Target, a glyoxalase sequence from Peribacillus: MNFLFKSIHHYQLASPNTEDQSRKFFTEILMFREVKKPLSLSSNGGLWFESGLIKIHVGTEDHFIPARKAHPVLEVENLNEFKQHLMT

Starting minibinder, 79 residues: MSLIKEIIELLDKLEEKYKPNELNFGGPKDFILSFKLESAENYSEEDIKEIKEIAKEFNFEVYKEEKGNPPYIDLIKKQ

Co-folded model of the target and the binder:
């Protein structure tokens, strides 16, 4: 057998937050980079963020109903470096 | 105290003895942050008490404790 699934390509998240709130969380706290959506999707709303190979797509939902058992978990290598970045 | 300062101080305080080693985010509201503390051995009741006091000081709380392989404690940011 010579195939493997390599990784999860991206996660799509629903959020009750405004786009500004989501942007602040992912870029100021988690240090993700906001990236431009493909031209074909630019009118659909939502924000795209990346850090290394991790890709997160966030859409704001009216009448948000939180999932009880579904959320992404990210492992971070070198948590002390994450802390150092927050200090700058 | 700002969220950023709370995170920095929490990690500084835990780093001396408990060495947090993972960051997670998720949940139903505001992308709640959590940090995971893993240990080769189960935490003592005294360690758990100390971790709870440190977490409370910086507006975190113990969300989950597991005994097992490996045992761990999750700290989650209070809303």
């Amino acid at each position: 057998m010579n195939f493997l699934f390599k990784s999860i390509h991206h996660y799509q998240l629903a959020s009750p937050n405004t786009e500004d709130q989501s942007r602040k969380f992912f870029t100021e706290i988690l240090m993700f980079r906001e990236v431009k959506k493909p031209l074909s999707l630019s009118s659909n709303g939502g924000l795209w963020f990346e850090s290394g190979l991790i890709k997160i797509h966030v859409g704001t939902e009216d009448h948000f109903i939180p999932a009880r058992k579904a959320h992404p978990v990210l492992e971070v290598e070198n948590l002390n470096e994450f802390k150092q970045h927050l200090m700058t | 105290m700002s969220l950023i300062k709370e995170i920095i101080e929490l990690l500084d305080k835990l780093e001396e003895k408990y060495k947090p080693n993972e960051l997670n985010f998720g949940g139903p509201k505001d992308f709640i942050l959590s940090f995971k503390l893993e240990s080769a051995e189960n935490y003592s009741e005294e360690d758990i008490k100390e971790i709870k006091e440190i977490a409370k000081e910086f507006n975190f709380e113990v969300y989950k404790e597991e005994k097992g392989n490996p045992p761990y404690i999750d700290l989650i940011k209070k809303q």

The target site combines helices (including Phe25, Phe26 and Leu79 to Met87), strands (including Leu13 and Val58) and loops (including Pro16 and His71 to Val76). All structures and binding effects here are computed estimates, untested by experiment.

Every swap is in the binder, and each variant is compared with the parent sequence, the best design so far. The first parent has no reliably modeled position on the target.

## Variant 1

Does changing leucine 3 to arginine and phenylalanine 25 to alanine reduce affinity?

Prediction: No, affinity seems steady. Neither design docks convincingly, so contacts cannot explain these swaps in the first helix and first strand. The parent stays.

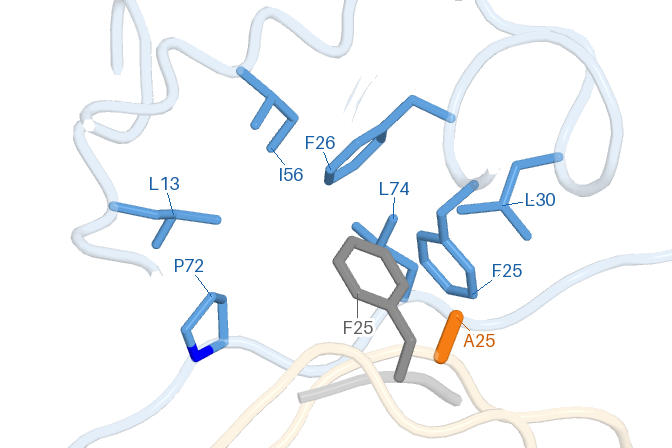
Phenylalanine 25 to alanine near target Phe25, Phe26 and Leu74, with the old side chain gray, the new one orange and target residues blue. In every panel, a dashed line is a polar contact in that particular model; some don't hold up in repeat predictions, and the text doesn't count them.

## Variant 2

What does changing glutamate 15 to glutamine and glutamate 22 to leucine do to the interaction?

Prediction: It tightens it. A defined pose emerges. Binder Gln15, in the first helix, rests against target Leu79 and hydrogen-bonds to Lys83. Binder Leu22, in the first strand, meets target Val73 and Glu75. Shedding two negative charges may ease burial, though neither swap is tested alone. This becomes the parent.

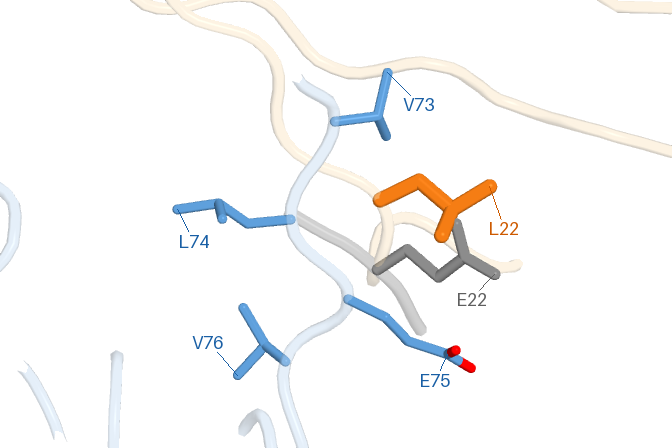
Glutamate 22 to leucine beside target Val73, Leu74, Glu75 and Val76.

## Variant 3

Would changing lysine 29 to isoleucine and aspartate 30 to leucine tighten or loosen the grip?

Prediction: Loosen it. Both original loop residues graze target Pro16, and binder Asp30 also brushes target Asn17. With the swaps, the pose becomes uncertain. This loop probably sits largely in water, which suits polar side chains. The parent stays.

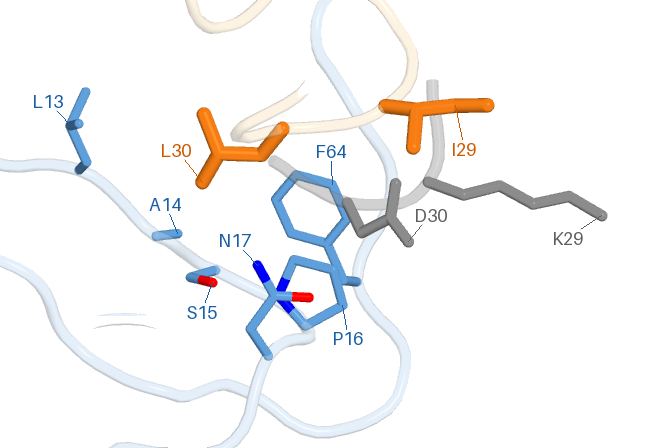
Lysine 29 to isoleucine and aspartate 30 to leucine near target Pro16 and Asn17.

## Variant 4

Does changing leucine 23 to threonine and asparagine 24 to isoleucine damage binding?

Prediction: It doesn't; binding improves greatly. The first strand shifts register. Binder Leu22 takes over from Leu23 the backbone hydrogen bond to target Leu74 and the packing against Val76 and Phe82, while binder Thr23 lies against target His71. Binder Asn24 touches target His71 and Val73 in the parent; Ile24 instead nestles among target Phe26, Leu30, Pro72 and Leu74, bonding backbone to backbone with Pro72.

Alternating nonpolar and polar side chains plausibly lets the strand point both Leu22 and Ile24 into the target's greasy surface. This would outweigh losses such as the backbone bond from binder Asn21 to target Val76. Both swaps carry forward.

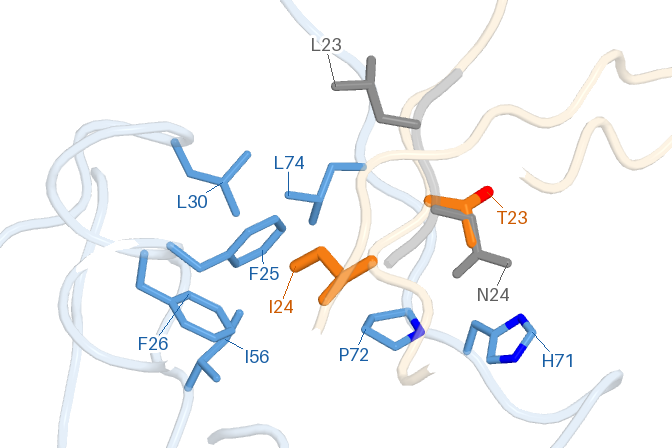
Leucine 23 to threonine and asparagine 24 to isoleucine near target Phe26, Leu30, His71, Pro72 and Leu74.

## Variant 5

Does changing asparagine 21 to histidine and phenylalanine 31 to serine reduce affinity?

Prediction: Yes, it seems to fall sharply, and no dependable pose remains. In the parent, binder Asn21 touches target Val73, while Phe31, on the second strand, fills a pocket of target Leu13, Ser15, Pro16, Ser22, Phe25, Phe26 and Val58. Small, polar serine would leave that pocket mostly empty, making it the likelier cause. The parent stays.

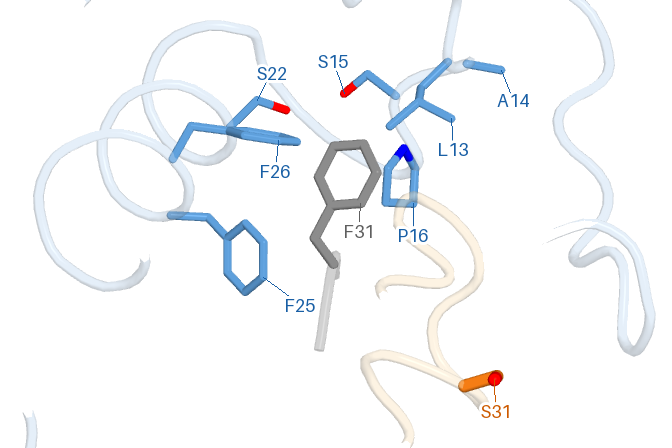
Phenylalanine 31 to serine near target Leu13, Phe25 and Phe26, with the variant overlaid on the parent's pose.

## Variant 6

What does changing glycine 27 to isoleucine and proline 28 to valine do to the interaction?

Prediction: It loosens it considerably. Binder Ile27, like the glycine, only skims target Pro16, Phe64 and Pro66. Binder Val28 loses the proline's packing against target Pro66. Glycine and proline often shape turns, so branched replacements may distort the loop leading to binder Phe31, which loses touch with target Ser22. The parent stays.

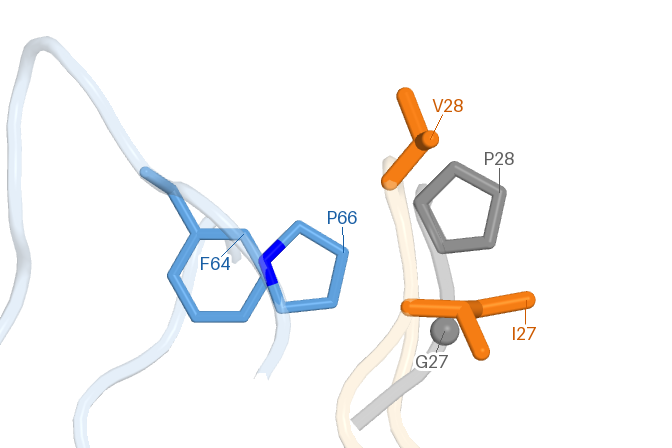
Glycine 27 to isoleucine and proline 28 to valine near target Phe64 and Pro66.

## Variant 7

Would changing glutamine 15 to serine and glycine 27 to isoleucine tighten or loosen the grip?

Prediction: Loosen it greatly. Binder Gln15 lies against target Leu79, Asn80 and Lys83 and hydrogen-bonds to Asn80, whereas the shorter serine scarcely reaches Leu79. Binder Ile27 again adds no packing, and Phe31 loses target Pro16 and Ser22. Either swap could be responsible. The parent stays.

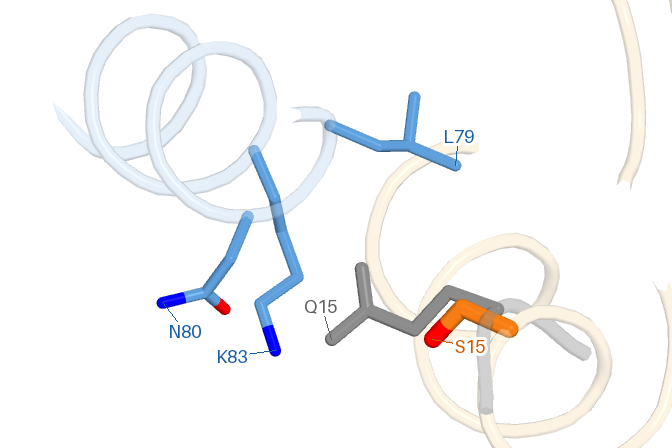
Glutamine 15 to serine beside target Leu79, Asn80 and Lys83.

## Variant 8

Does changing isoleucine 4 to leucine and tyrosine 63 to phenylalanine damage binding?

Prediction: It doesn't; binding is stable. In the first helix, binder Leu4 settles against target Leu86, which the isoleucine only brushes. On the third strand, binder Phe63 keeps the tyrosine's packing against target Arg68 but lacks its hydrogen bond. These changes may be minor or may cancel. The parent stays.

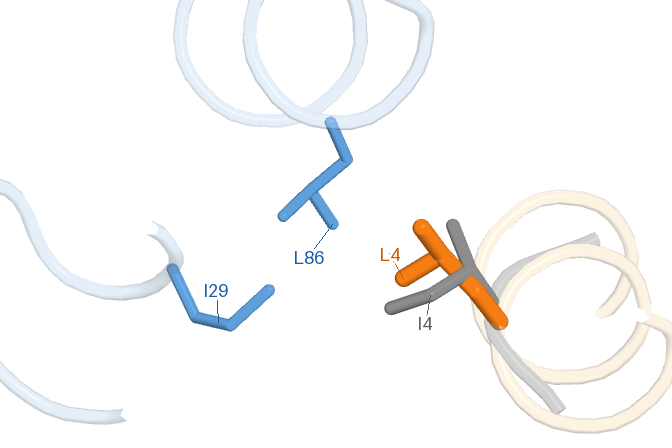
Isoleucine 4 to leucine near target Ile29 and Leu86.

## Variant 9

Does changing leucine 22 to valine and aspartate 74 to glutamine reduce affinity?

Prediction: Yes, it seems to decrease. Binder Val22 keeps the backbone bond to target Leu74 and contact with Val76, but no longer reaches Phe82. Binder position 74, on the fourth strand, merely trades a glancing contact with target Arg68 for one with His71. The shorter side chain at 22 may underfill its site. The parent stays.

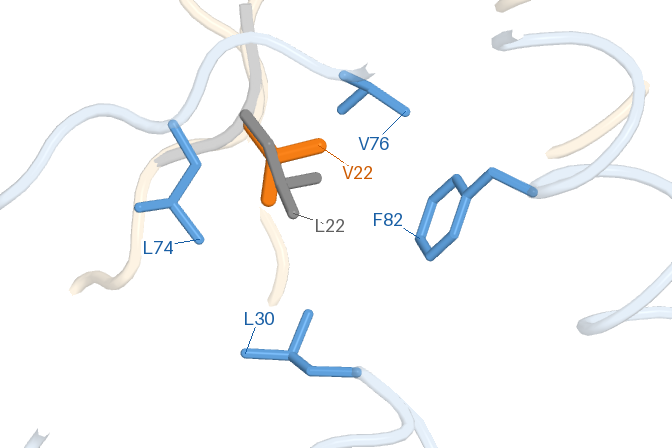
Leucine 22 to valine near target Leu74, Val76 and Phe82.

## Variant 10

What does changing leucine 11 to isoleucine and lysine 29 to glutamate do to the interaction?

Prediction: It tightens it. Binder Ile11, in the first helix, keeps the leucine's contacts with target Leu79 and Lys83 and adds Phe82. Binder Glu29, like the lysine, only grazes target Pro16 and Asn17. Binder Gln15 gains a hydrogen bond to the backbone of target Asn80, and binder Leu33 gains target Phe25 and Ile29. Closer packing may explain the gain, though neither swap is isolated. This becomes the parent.

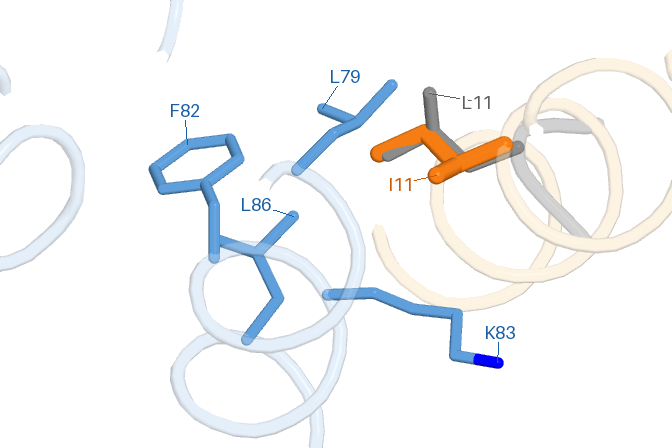
Leucine 11 to isoleucine against target Leu79, Phe82, Lys83 and Leu86.

## Variant 11

Would changing leucine 22 to methionine and aspartate 30 to serine tighten or loosen the grip?

Prediction: Loosen it markedly. Binder Met22 retains the leucine's contacts, and Ser30 loses only faint ones with target Pro16 and Gln21, which hardly explains the drop. Binder Gln15 also loses packing and a hydrogen bond with target Asn80, and binder Pro20 leaves target Leu79, suggesting a less snug fit nearby. The parent stays.

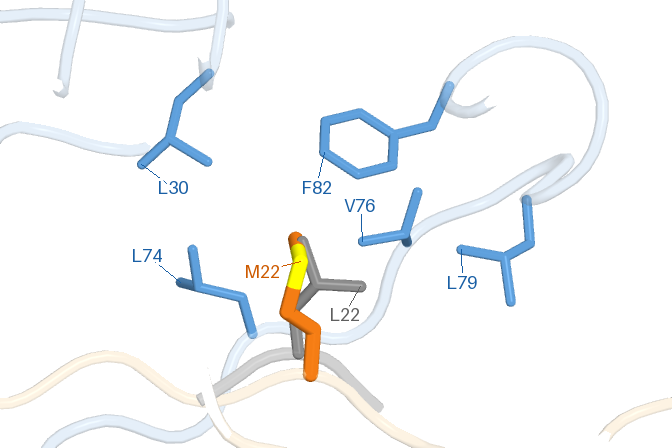
Leucine 22 to methionine near target Leu74, Val76, Leu79 and Phe82.

## Variant 12

Does changing threonine 23 to asparagine and proline 28 to methionine damage binding?

Prediction: It does, severely. Binder position 23 moves from target His71 to Val73, and position 28 from target Pro66 to His71. Binder Ile11 loses target Phe82, and binder Gln15 loses target Leu79. Giving up strand-friendly threonine and rigid proline may unsettle the whole binding face. The parent stays.

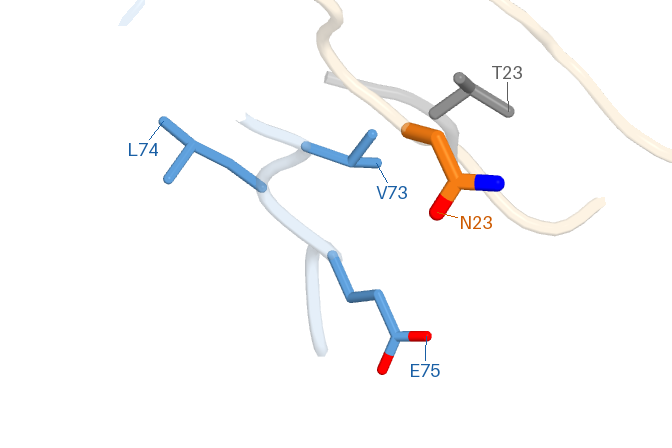
Threonine 23 to asparagine near target Val73, Leu74 and Glu75, with the parent overlaid on the new pose.

## Variant 13

Does changing leucine 22 to phenylalanine and tyrosine 63 to phenylalanine reduce affinity?

Prediction: Yes, it seems to drop steeply, leaving no trustworthy pose. In the parent, binder Tyr63 rests on target Arg68, and binder Leu22 fits against target Val76 and Phe82. Since variant 8 tolerates Phe63, suspicion falls on the ring at 22, which may be too bulky. The parent stays.

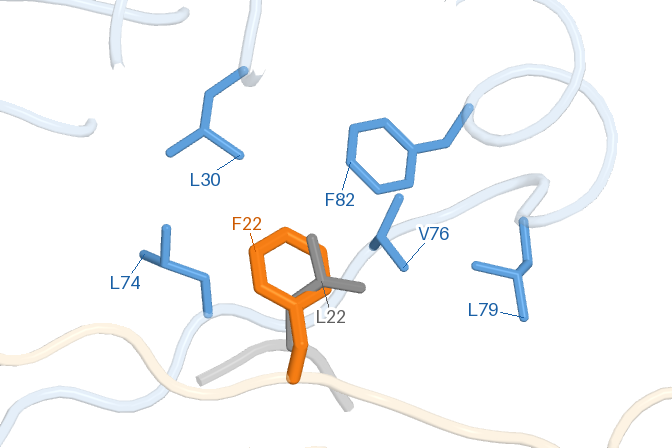
Leucine 22 to phenylalanine near target Leu74, Val76 and Phe82.

## Variant 14

What does changing glutamine 15 to phenylalanine and phenylalanine 31 to asparagine do to the interaction?

Prediction: It loosens it drastically, and the pose becomes unreliable. Phenylalanine cannot make the hydrogen bonds that binder Gln15 forms with target Asn80. Polar asparagine is a poor substitute for the ring lying against target Phe25 and Phe26. Both losses could matter. The parent stays.

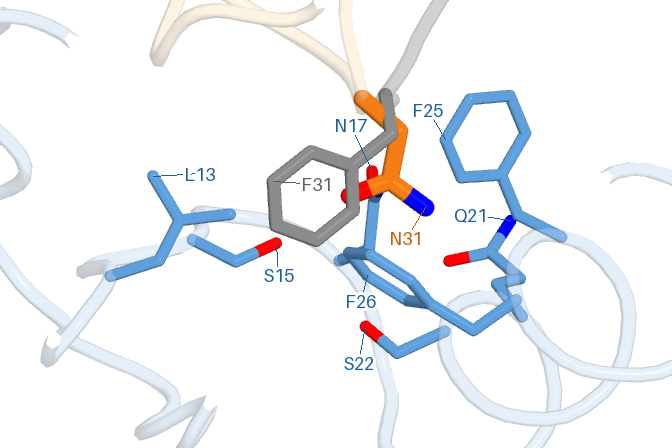
Phenylalanine 31 to asparagine near target Leu13, Ser22, Phe25 and Phe26.

## Variant 15

Would changing isoleucine 7 to leucine and lysine 36 to aspartate tighten or loosen the grip?

Prediction: Loosen it greatly, with no convincing pose left. In the parent, binder Ile7 in the first helix just brushes target Leu86, and binder Lys36 on the second strand leans on target Val73. These modest contacts leave the size of the loss unexplained, though aspartate generally suits strands poorly. The parent stays.

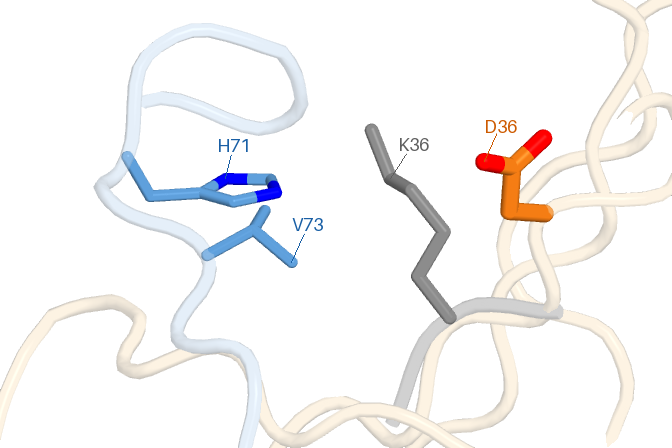
Lysine 36 to aspartate near target His71 and Val73, with the variant overlaid on the parent's pose.

## Variant 16

Does changing aspartate 12 to serine and phenylalanine 31 to tyrosine damage binding?

Prediction: It does, badly. In the first helix, the salt bridge from binder Asp12 to target Lys83 gives way to a hydrogen bond. Binder Tyr31 hydrogen-bonds to target Ser15 but loses Leu13, Pro16 and Val58, perhaps because its hydroxyl keeps the ring from seating fully. Either change could contribute. The parent stays.

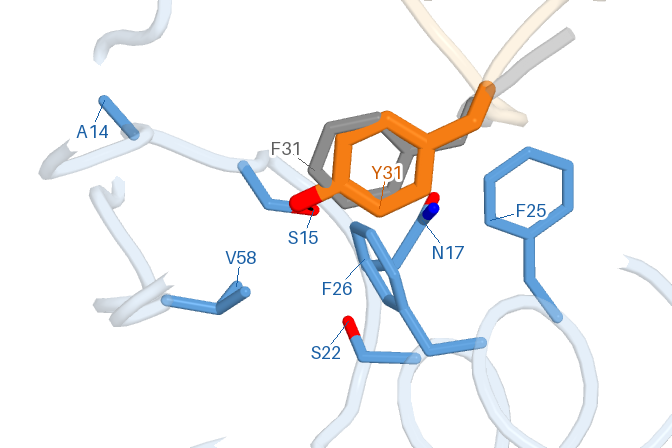
Phenylalanine 31 to tyrosine near target Ser15, Phe25, Phe26 and Val58.

## The resulting design

The best design is variant 10, which has a confidently modeled interface and is predicted to bind far better than the start. It carries Ile11, Gln15, Leu22, Thr23, Ile24 and Glu29.

Final sequence: MSLIKEIIELIDKLQEKYKPNLTIFGGPEDFILSFKLESAENYSEEDIKEIKEIAKEFNFEVYKEEKGNPPYIDLIKKQ

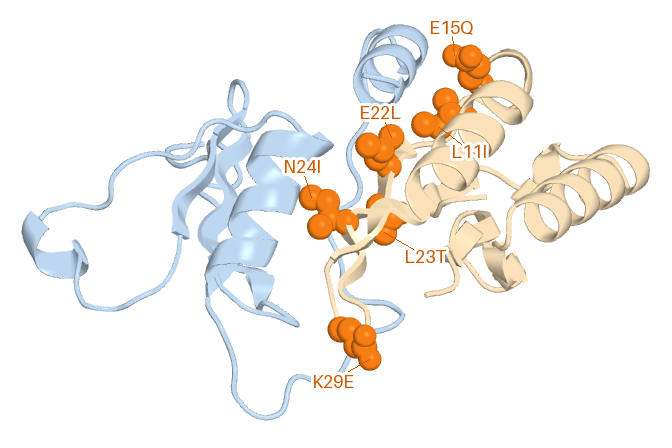
The whole final complex, with the target pale blue, the binder pale orange and side chains that differ from the start as orange spheres.

## What this target wants

The predictions favor a binder strand paired with the backbone of target Pro72 and Leu74, with leucine at 22 against target Val76 and Phe82, threonine at 23, and isoleucine at 24 against target Phe26 and Leu30. On the next strand, they favor phenylalanine at 31 in the pocket around target Leu13, Phe26 and Val58, alongside binder Leu33.

The favored helix sets Ile8 and Ile11 against the target's Leu79 to Met87 stretch, with binder Asp12 pairing with target Lys83 and binder Gln15 hydrogen-bonding to target Asn80. Binder Glu65 and Asp74 add modeled salt bridges to target Lys69 and Arg68, respectively.

The predictions discourage shorter, longer or aromatic replacements for binder Leu22, polar groups at 31, replacing Gln15, Gly27 or Pro28, and making both 29 and 30 greasy. Because the swaps come in pairs, each single-position preference remains an inference.